The target is TatB from the Azotobacter group, a component of the Sec-independent protein translocase. Its binding site is mostly helical, combining aromatic and aliphatic side chains with a run of basic residues.

Target sequence: MLSKLLIGLLGPALKVLVGKVLDEFCDWLFERFREILRRRRAASLDKAEARAAQADQRARQAGTPGEAHEQEAVARVWREVAEMLRQENEALKAELEDVRRSADRQAQQALAALPLEAGQRPAGGAKAGSEP

The starting design is a 73-residue minibinder with two helices joined by a loop: SEKMAKKLAKILKHNIKKFDRLEKKFDKLEERFVKDEADVSDLKDIDSEMLNAIIDAQKDLFDFLDELKKALN

This is the structural model for those sequences.
């Protein structure tokens, strides 16, 4: 008796609540990944650049031409590493934006497919349709 | 329903644990990279794992929403 009424009333509310919880969880995942990239990857990039600068300094202080050449090669390697990390970081940001955009479209489609929204109630009342 | 609530909790718990593990792996790989004990390909691999974990979590959630929609119809 009450179970049929409760299912009819609680179903749409439950869908909305679950949708909100899932949206917040997805937002949390996205923000966590962005924070890790901002904090941790930036530190690795900074250290690769510092390593290149240190090698340049050692090359300037080298006692032999062979030692200078070796340190210049080390600096080039670290500069290449820094450039690869910059390119990877930008590619990840772009890919994450695309993933988020796709997820937003899918969420909009899922909400539009909800039976209650598809049968949007007119103001002023609906036709008396179904009988018990 | 109780069945759907348990399934949602399982999905959330599983994906939270998976992401926590990957975040720790990410932190360790970045530390190893600074110590010359990992290379750029290791960093690229963990980036892909974390991105795929986000995509997999979203797929799990949308699959759940589809099941919920069917259960309510």
């Amino acid at each position: 008796m009450l179970s049929k009424l409760l299912i009819g009333l609680l179903g749409p509310a439950l869908k909305v609540l679950v949708g909100k919880v899932l949206d917040e969880f997805c937002d949390w995942l996205f923000e966590r990944f962005r924070e890790i990239l901002r904090r941790r990857r930036a530190a690795s990039l900074d250290k690769a650049e510092a390593r290149a600068a240190q090698a340049d300094q050692r090359a300037r202080q080298a006692g032999t031409p062979g030692e200078a050449h070796e340190q210049e090669a080390v600096a080039r390697v670290w500069r290449e590493v820094a450039e690869m990390l910059r390119q990877e970081n930008e590619a990840l940001k772009a890919e994450l934006e695309d993933v988020r955009r796709s997820a937003d479209r899918q969420a909009q489609q899922a909400l539009a497919a909800l039976p209650l929204e598809a049968g949007q109630r007119p103001a002023g009342g609906a036709k008396a349709g179904s009988e018990p | 329903s109780e069945k759907m609530a348990k399934k949602l909790a399982k999905i959330l718990k599983h994906n939270i644990k998976k992401f926590d593990r990957l975040e720790k792996k990410f932190d360790k790989l970045e530390e190893r990279f600074v110590k010359d004990e990992a290379d750029v390909s290791d960093l690229k691999d963990i980036d892909s794992e974390m991105l795929n974990a986000i995509i997999d979590a979203q797929k799990d959630l949308f699959d759940f929403l589809d099941e919920l929609k069917k259960a309510l119809n």

None of these binders has been made or assayed; all structures and binding effects are computed. Each variant is compared with its parent, the best design up to that point.

## Variant 1: positions 16 and 23

Changing I to F at position 16 and E to W at position 23 is predicted to be detrimental to binding. F16 lies against target F25 and W28, as I16 does. W23 spreads over target R32, E35, I36 and R39, but the salt bridges from binder E23 and D20 to R32 disappear, a loss that may outweigh the broader contact. The parent stays.

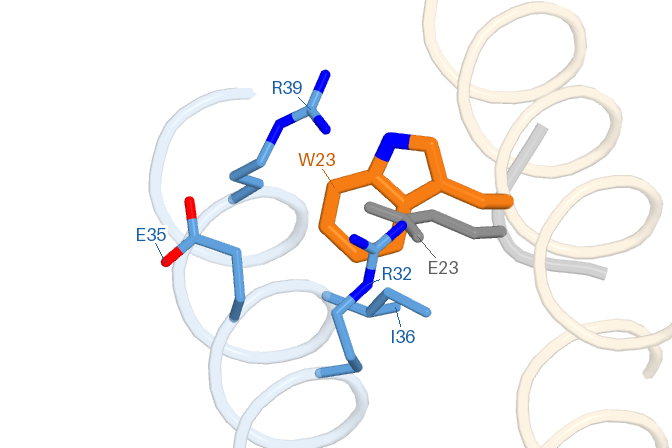
E to W at position 23, with the old side chain in gray, the new one in orange, and target R32, E35, I36 and R39 in blue. The close-ups each come from a single predicted structure, whose polar contacts are dashed; a bond that most other predictions lack is treated as absent in the text.

## Variant 2: positions 27 and 47

On this prediction, D to L at position 27 with D to E at position 47 would make binding stronger. L27 rests on target R39, whereas D27 has no stable partner. D47 pairs with target R41 and touches L92, but sits near the like-charged E88; the longer E47 instead meets target L37 and forms a salt bridge with R40. Binder E30 also gains a salt bridge to target R39. Added packing and reduced repulsion may both contribute, and both edits are carried forward.

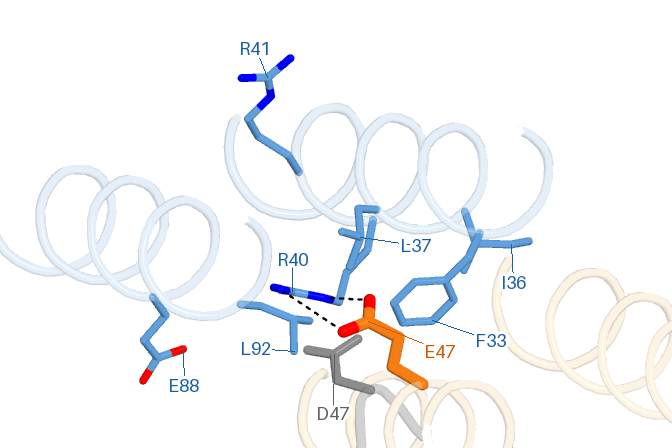
D to E at position 47, with target F33, I36, L37, R40, R41, E88 and L92.

## Variant 3: positions 27 and 68

Applied to this parent, L to I at position 27 and L to E at position 68 yield a looser predicted binder. I27 only grazes target R39, and E68 gives up leucine's contact with target L114. Binder L65 and L72 lose target A110 and L116, respectively, suggesting that charge suits this nonpolar patch poorly. Neither edit is kept.

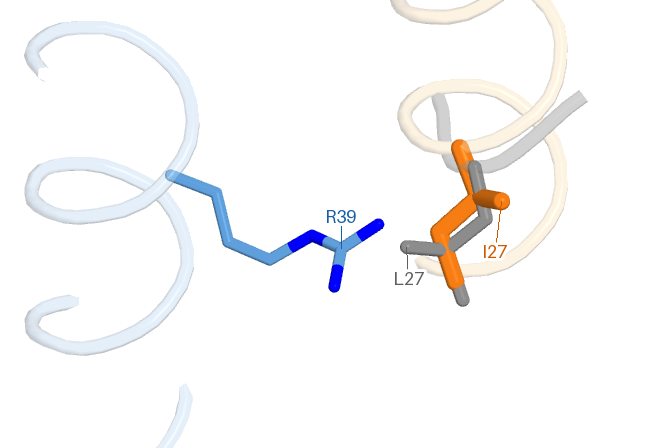
L to I at position 27, beside target R39.

## Variant 4: positions 26 and 73

With F to M at position 26 and N to I at position 73, binding is expected to decrease sharply. M26 still contacts target I36 and R40, while the terminal I73 finds no lasting partner. Binder E30 loses its salt bridge to target R39, so the aromatic ring may help organize its neighbors. The parent is retained.

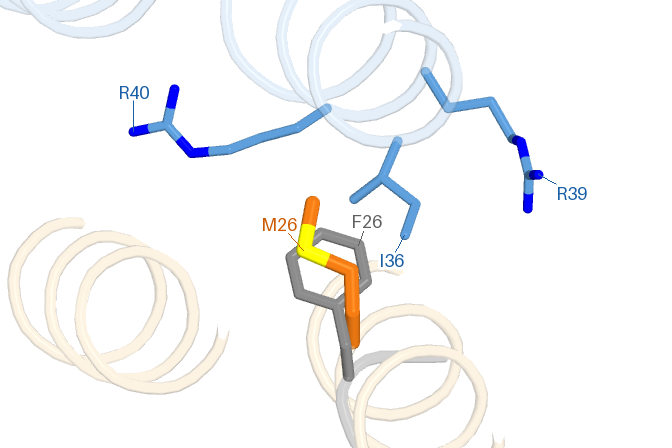
F to M at position 26, with target I36, R39 and R40.

## Variant 5: positions 23 and 33

When E to D at position 23 and F to W at position 33 are present, the binder's modelled hold loosens greatly. In the parent, E23 pairs with target R32, and binder F33 fits against target A43, S44 and K47. The variant cannot be placed reliably, so a shorter acid and an oversized ring are only possible explanations. Both edits are dropped.

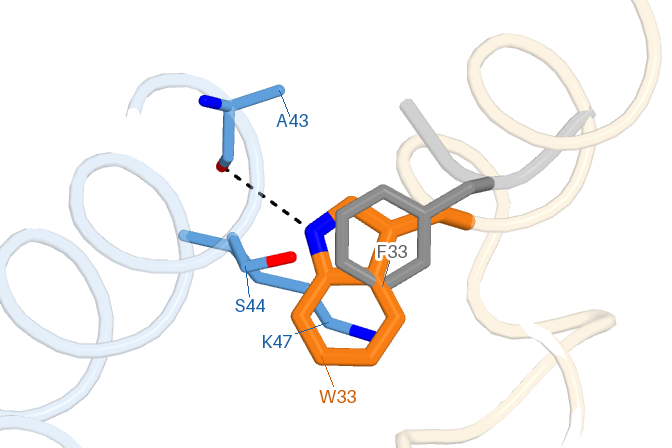
F to W at position 33, with target A43, S44 and K47.

## Variant 6: positions 26 and 27

Changing F to N at position 26 and L to D at position 27 is predicted to harm binding. N26 hydrogen-bonds to target R40 but loses the ring's packing against I36, and D27 leaves target R39. The new polar bond apparently cannot replace the lost nonpolar contact. The parent stands.

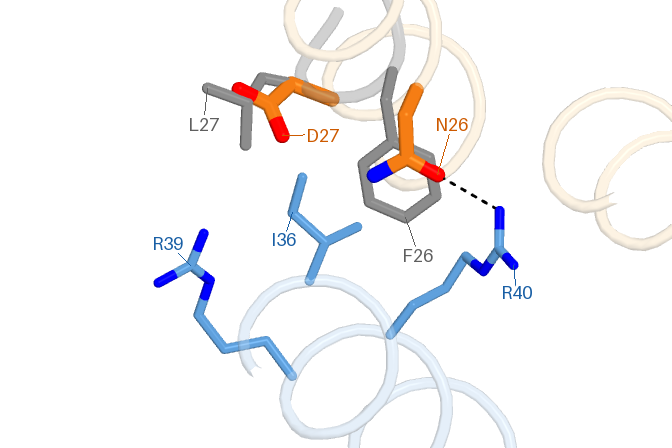
F to N at position 26 and L to D at position 27, with target I36, R39 and R40.

## Variant 7: positions 27 and 73

As modelled, L to E at position 27 with N to Q at position 73 would make binding weaker. E27 stays against target R39 and adds a salt bridge, while Q73 loses only a faint contact with target P115. These contacts do not explain the result. Neither edit is adopted.

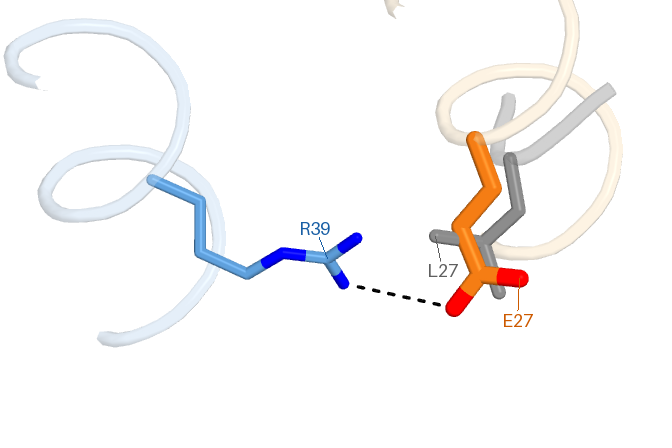
L to E at position 27, beside target R39.

## Variant 8: positions 27 and 51

Together, L to A at position 27 and L to Q at position 51 yield a much looser predicted binder. A27 scarcely reaches target R39. L51 lies against target F33 and E95, whereas the polar Q51 merely brushes that phenylalanine. Reduced packing on both helices is a plausible cause, and the parent remains.

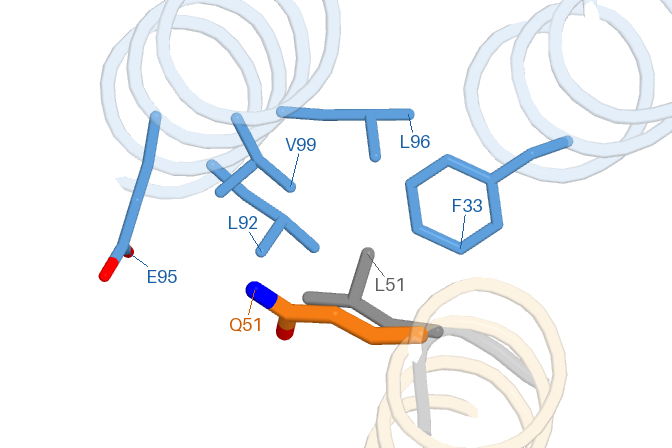
L to Q at position 51, with target F33, L92, E95, L96 and V99.

## Variant 9: positions 40 and 47

With V to I at position 40 and E to V at position 47, binding is expected to fall steeply. The binder docks differently, placing I40 on target E95, L96 and V99, and V47 on target L29 and F30. The lost salt bridge to target R40 may help set the parent's alignment. Both edits are discarded.

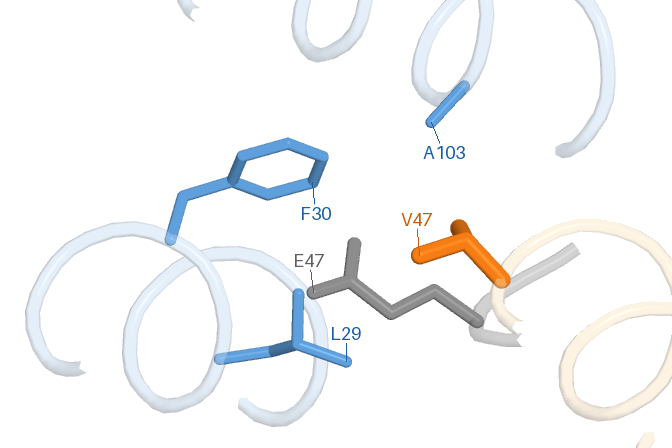
E to V at position 47, with the old binder overlaid on the new pose, near target L29, F30 and A103.

## Variant 10: positions 33 and 69

Given F to L at position 33 and K to F at position 69, the predicted hold loosens markedly. No dependable bound arrangement emerges, so the cause is unresolved. Binder F33 is well engaged in the parent while K69 only skims target A113, L114 and P115, which tentatively points to the missing ring. The parent is unchanged.

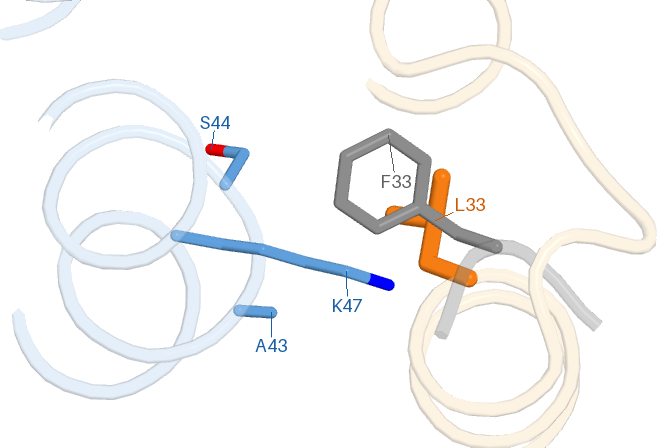
F to L at position 33, with target A43, S44 and K47.

## Variant 11: positions 16 and 47

Changing I to L at position 16 and E to H at position 47 is predicted to be highly detrimental. L16 preserves contact with target F25 and W28. H47 touches target R40 and L92 without a salt bridge, and binder E30 loses its own bridge to target R39. Poorer pairing with these arginines may explain the decline. Neither edit is retained.

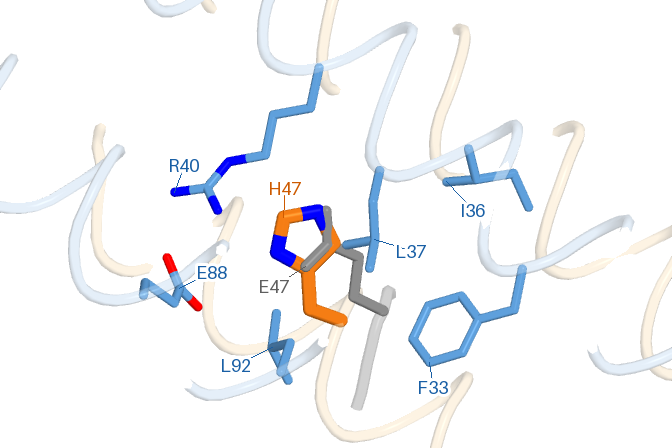
E to H at position 47, with target F33, I36, L37, R40, E88 and L92.

## Variant 12: positions 12 and 69

On this prediction, L to F at position 12 with K to I at position 69 would weaken binding. F12 reaches target V21 as well as F25, but I69 has no consistent partner. Binder L65, L68 and L72 lose target A110, L114 and P115, respectively, suggesting that the end of the second helix sits less well. The parent stays.

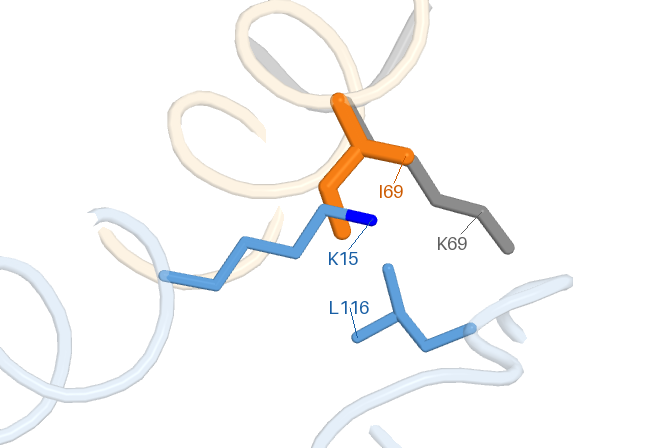
K to I at position 69, with the old binder overlaid on the new pose, near target K15 and L116.

## Variant 13: positions 50 and 72

Applied together, M to F at position 50 and L to Y at position 72 yield a far looser modelled binder. Both keep their target partners: F33 and I36 for F50, and I7, P115 and L116 for Y72. However, binder F19 loses target R32 and F33, and binder L27 loses target R39, so the larger rings may disturb the first helix's fit. The edits are set aside.

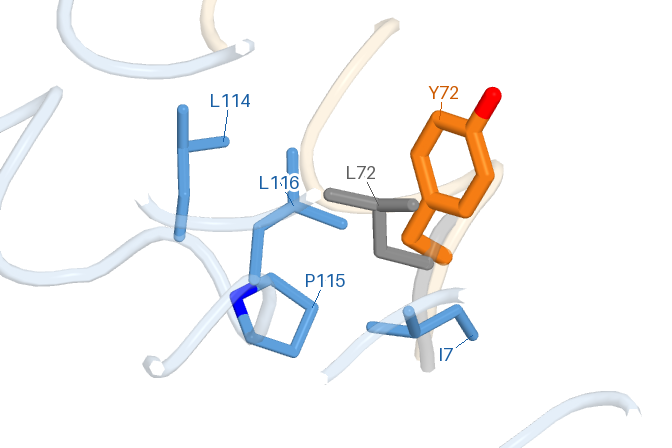
L to Y at position 72, with target I7, L114, P115 and L116.

## Variant 14: positions 27 and 62

With L to I at position 27 and F to Y at position 62, binding is expected to decrease substantially. I27 again makes only marginal contact with target R39, while Y62 still meets target Q106. The added hydroxyl may be poorly accommodated, but the contacts do not account for so large a drop. The parent is kept.

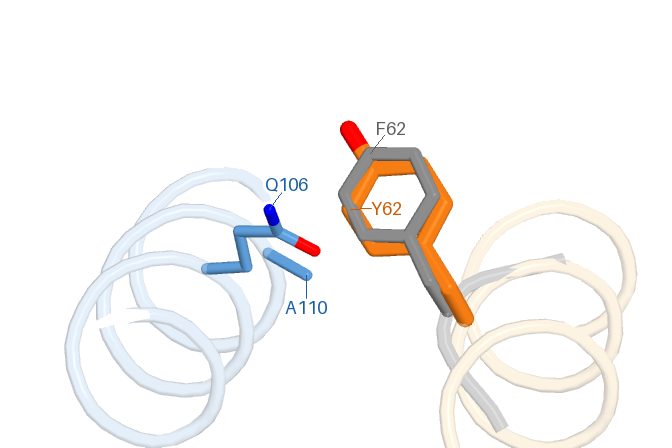
F to Y at position 62, with target Q106 and A110.

## Variant 15: positions 20 and 51

When D to Q at position 20 and L to M at position 51 are present, the predicted hold tightens. Q20 settles against target W28, which D20 hardly reaches. M51 retains target F33 and E95 and adds L96. The longer, uncharged side chains probably fill the interface better, although their contributions cannot be separated. Both edits are carried forward.

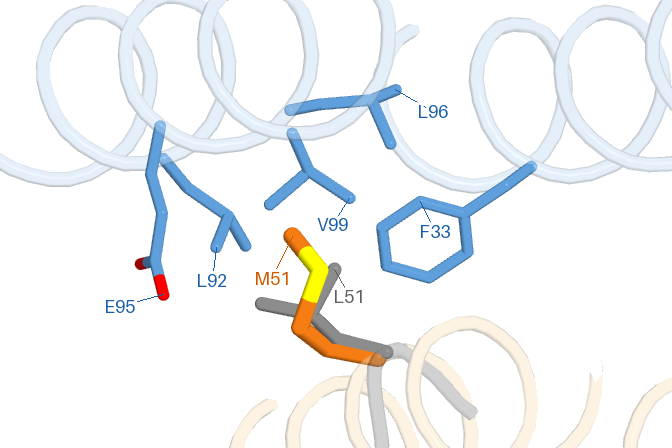
L to M at position 51, with target F33, L92, E95, L96 and V99.

## Variant 16: positions 26 and 30

Changing F to N at position 26 and E to D at position 30 is predicted to impair binding. N26 again trades packing for a hydrogen bond to target R40, and the shorter D30 pairs with that arginine instead of R39. Binder L27, F33 and K44 also lose contacts, suggesting a poorer fit along the basic stretch. Neither edit is kept.

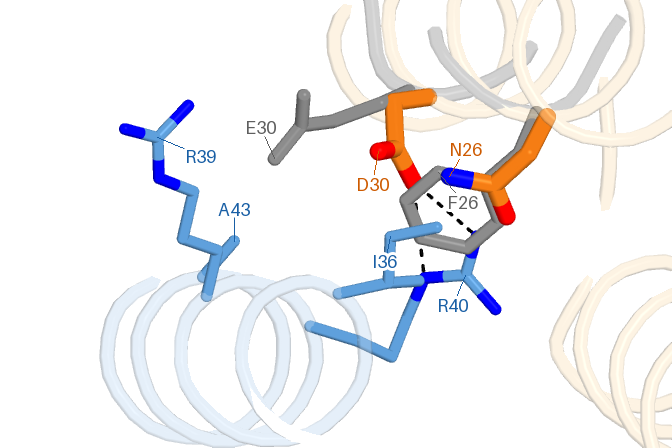
F to N at position 26 and E to D at position 30, with target I36, R39, R40 and A43.

## What the predictions favor

Variant 15 is the best design overall, carrying Q20, L27, E47 and M51. Its interface is modelled with confidence, and its predicted binding is far better than that of the starting design.

Final sequence: SEKMAKKLAKILKHNIKKFQRLEKKFLKLEERFVKDEADVSDLKDIESEMMNAIIDAQKDLFDFLDELKKALN

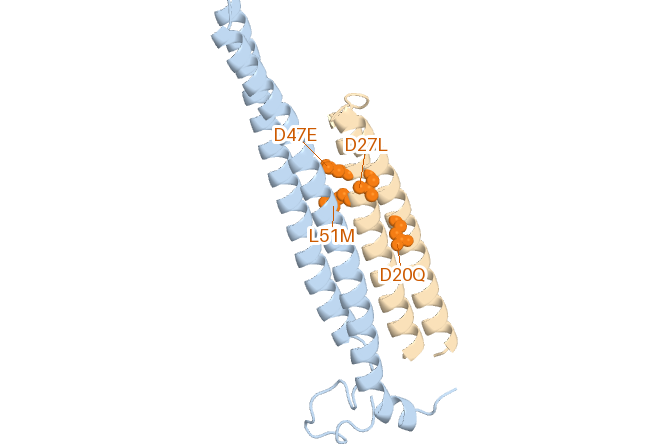
The final complex, with the target in pale blue, the binder in pale orange, and side chains that differ from the start as orange spheres.

The predictions favor a long hydrophobic face spanning both binder helices. L12, I16, F19, M50, I54 and L61 cover the target's nonpolar residues from L22 to I36, while binder F62, L65, L68 and L72 follow the target from A103 to L116. Long, uncharged side chains at positions 20 and 51 extend this face to target W28 and L96.

Along the basic stretch, the favored binder has glutamates at positions 23, 30 and 47 to pair with target R32, R39 and R40, respectively, and D36 to meet target K47 and R51. Phenylalanines at 26 and 33 and leucine at 27 supply the packing beside them.

Because the edits come in pairs, the cautions are inferences. The predictions disfavor shortening or neutralizing those glutamates, replacing binder F26, L27 or F33, adding polarity at 51, 62 or 68, and putting aromatic rings at already packed positions such as 50 and 72.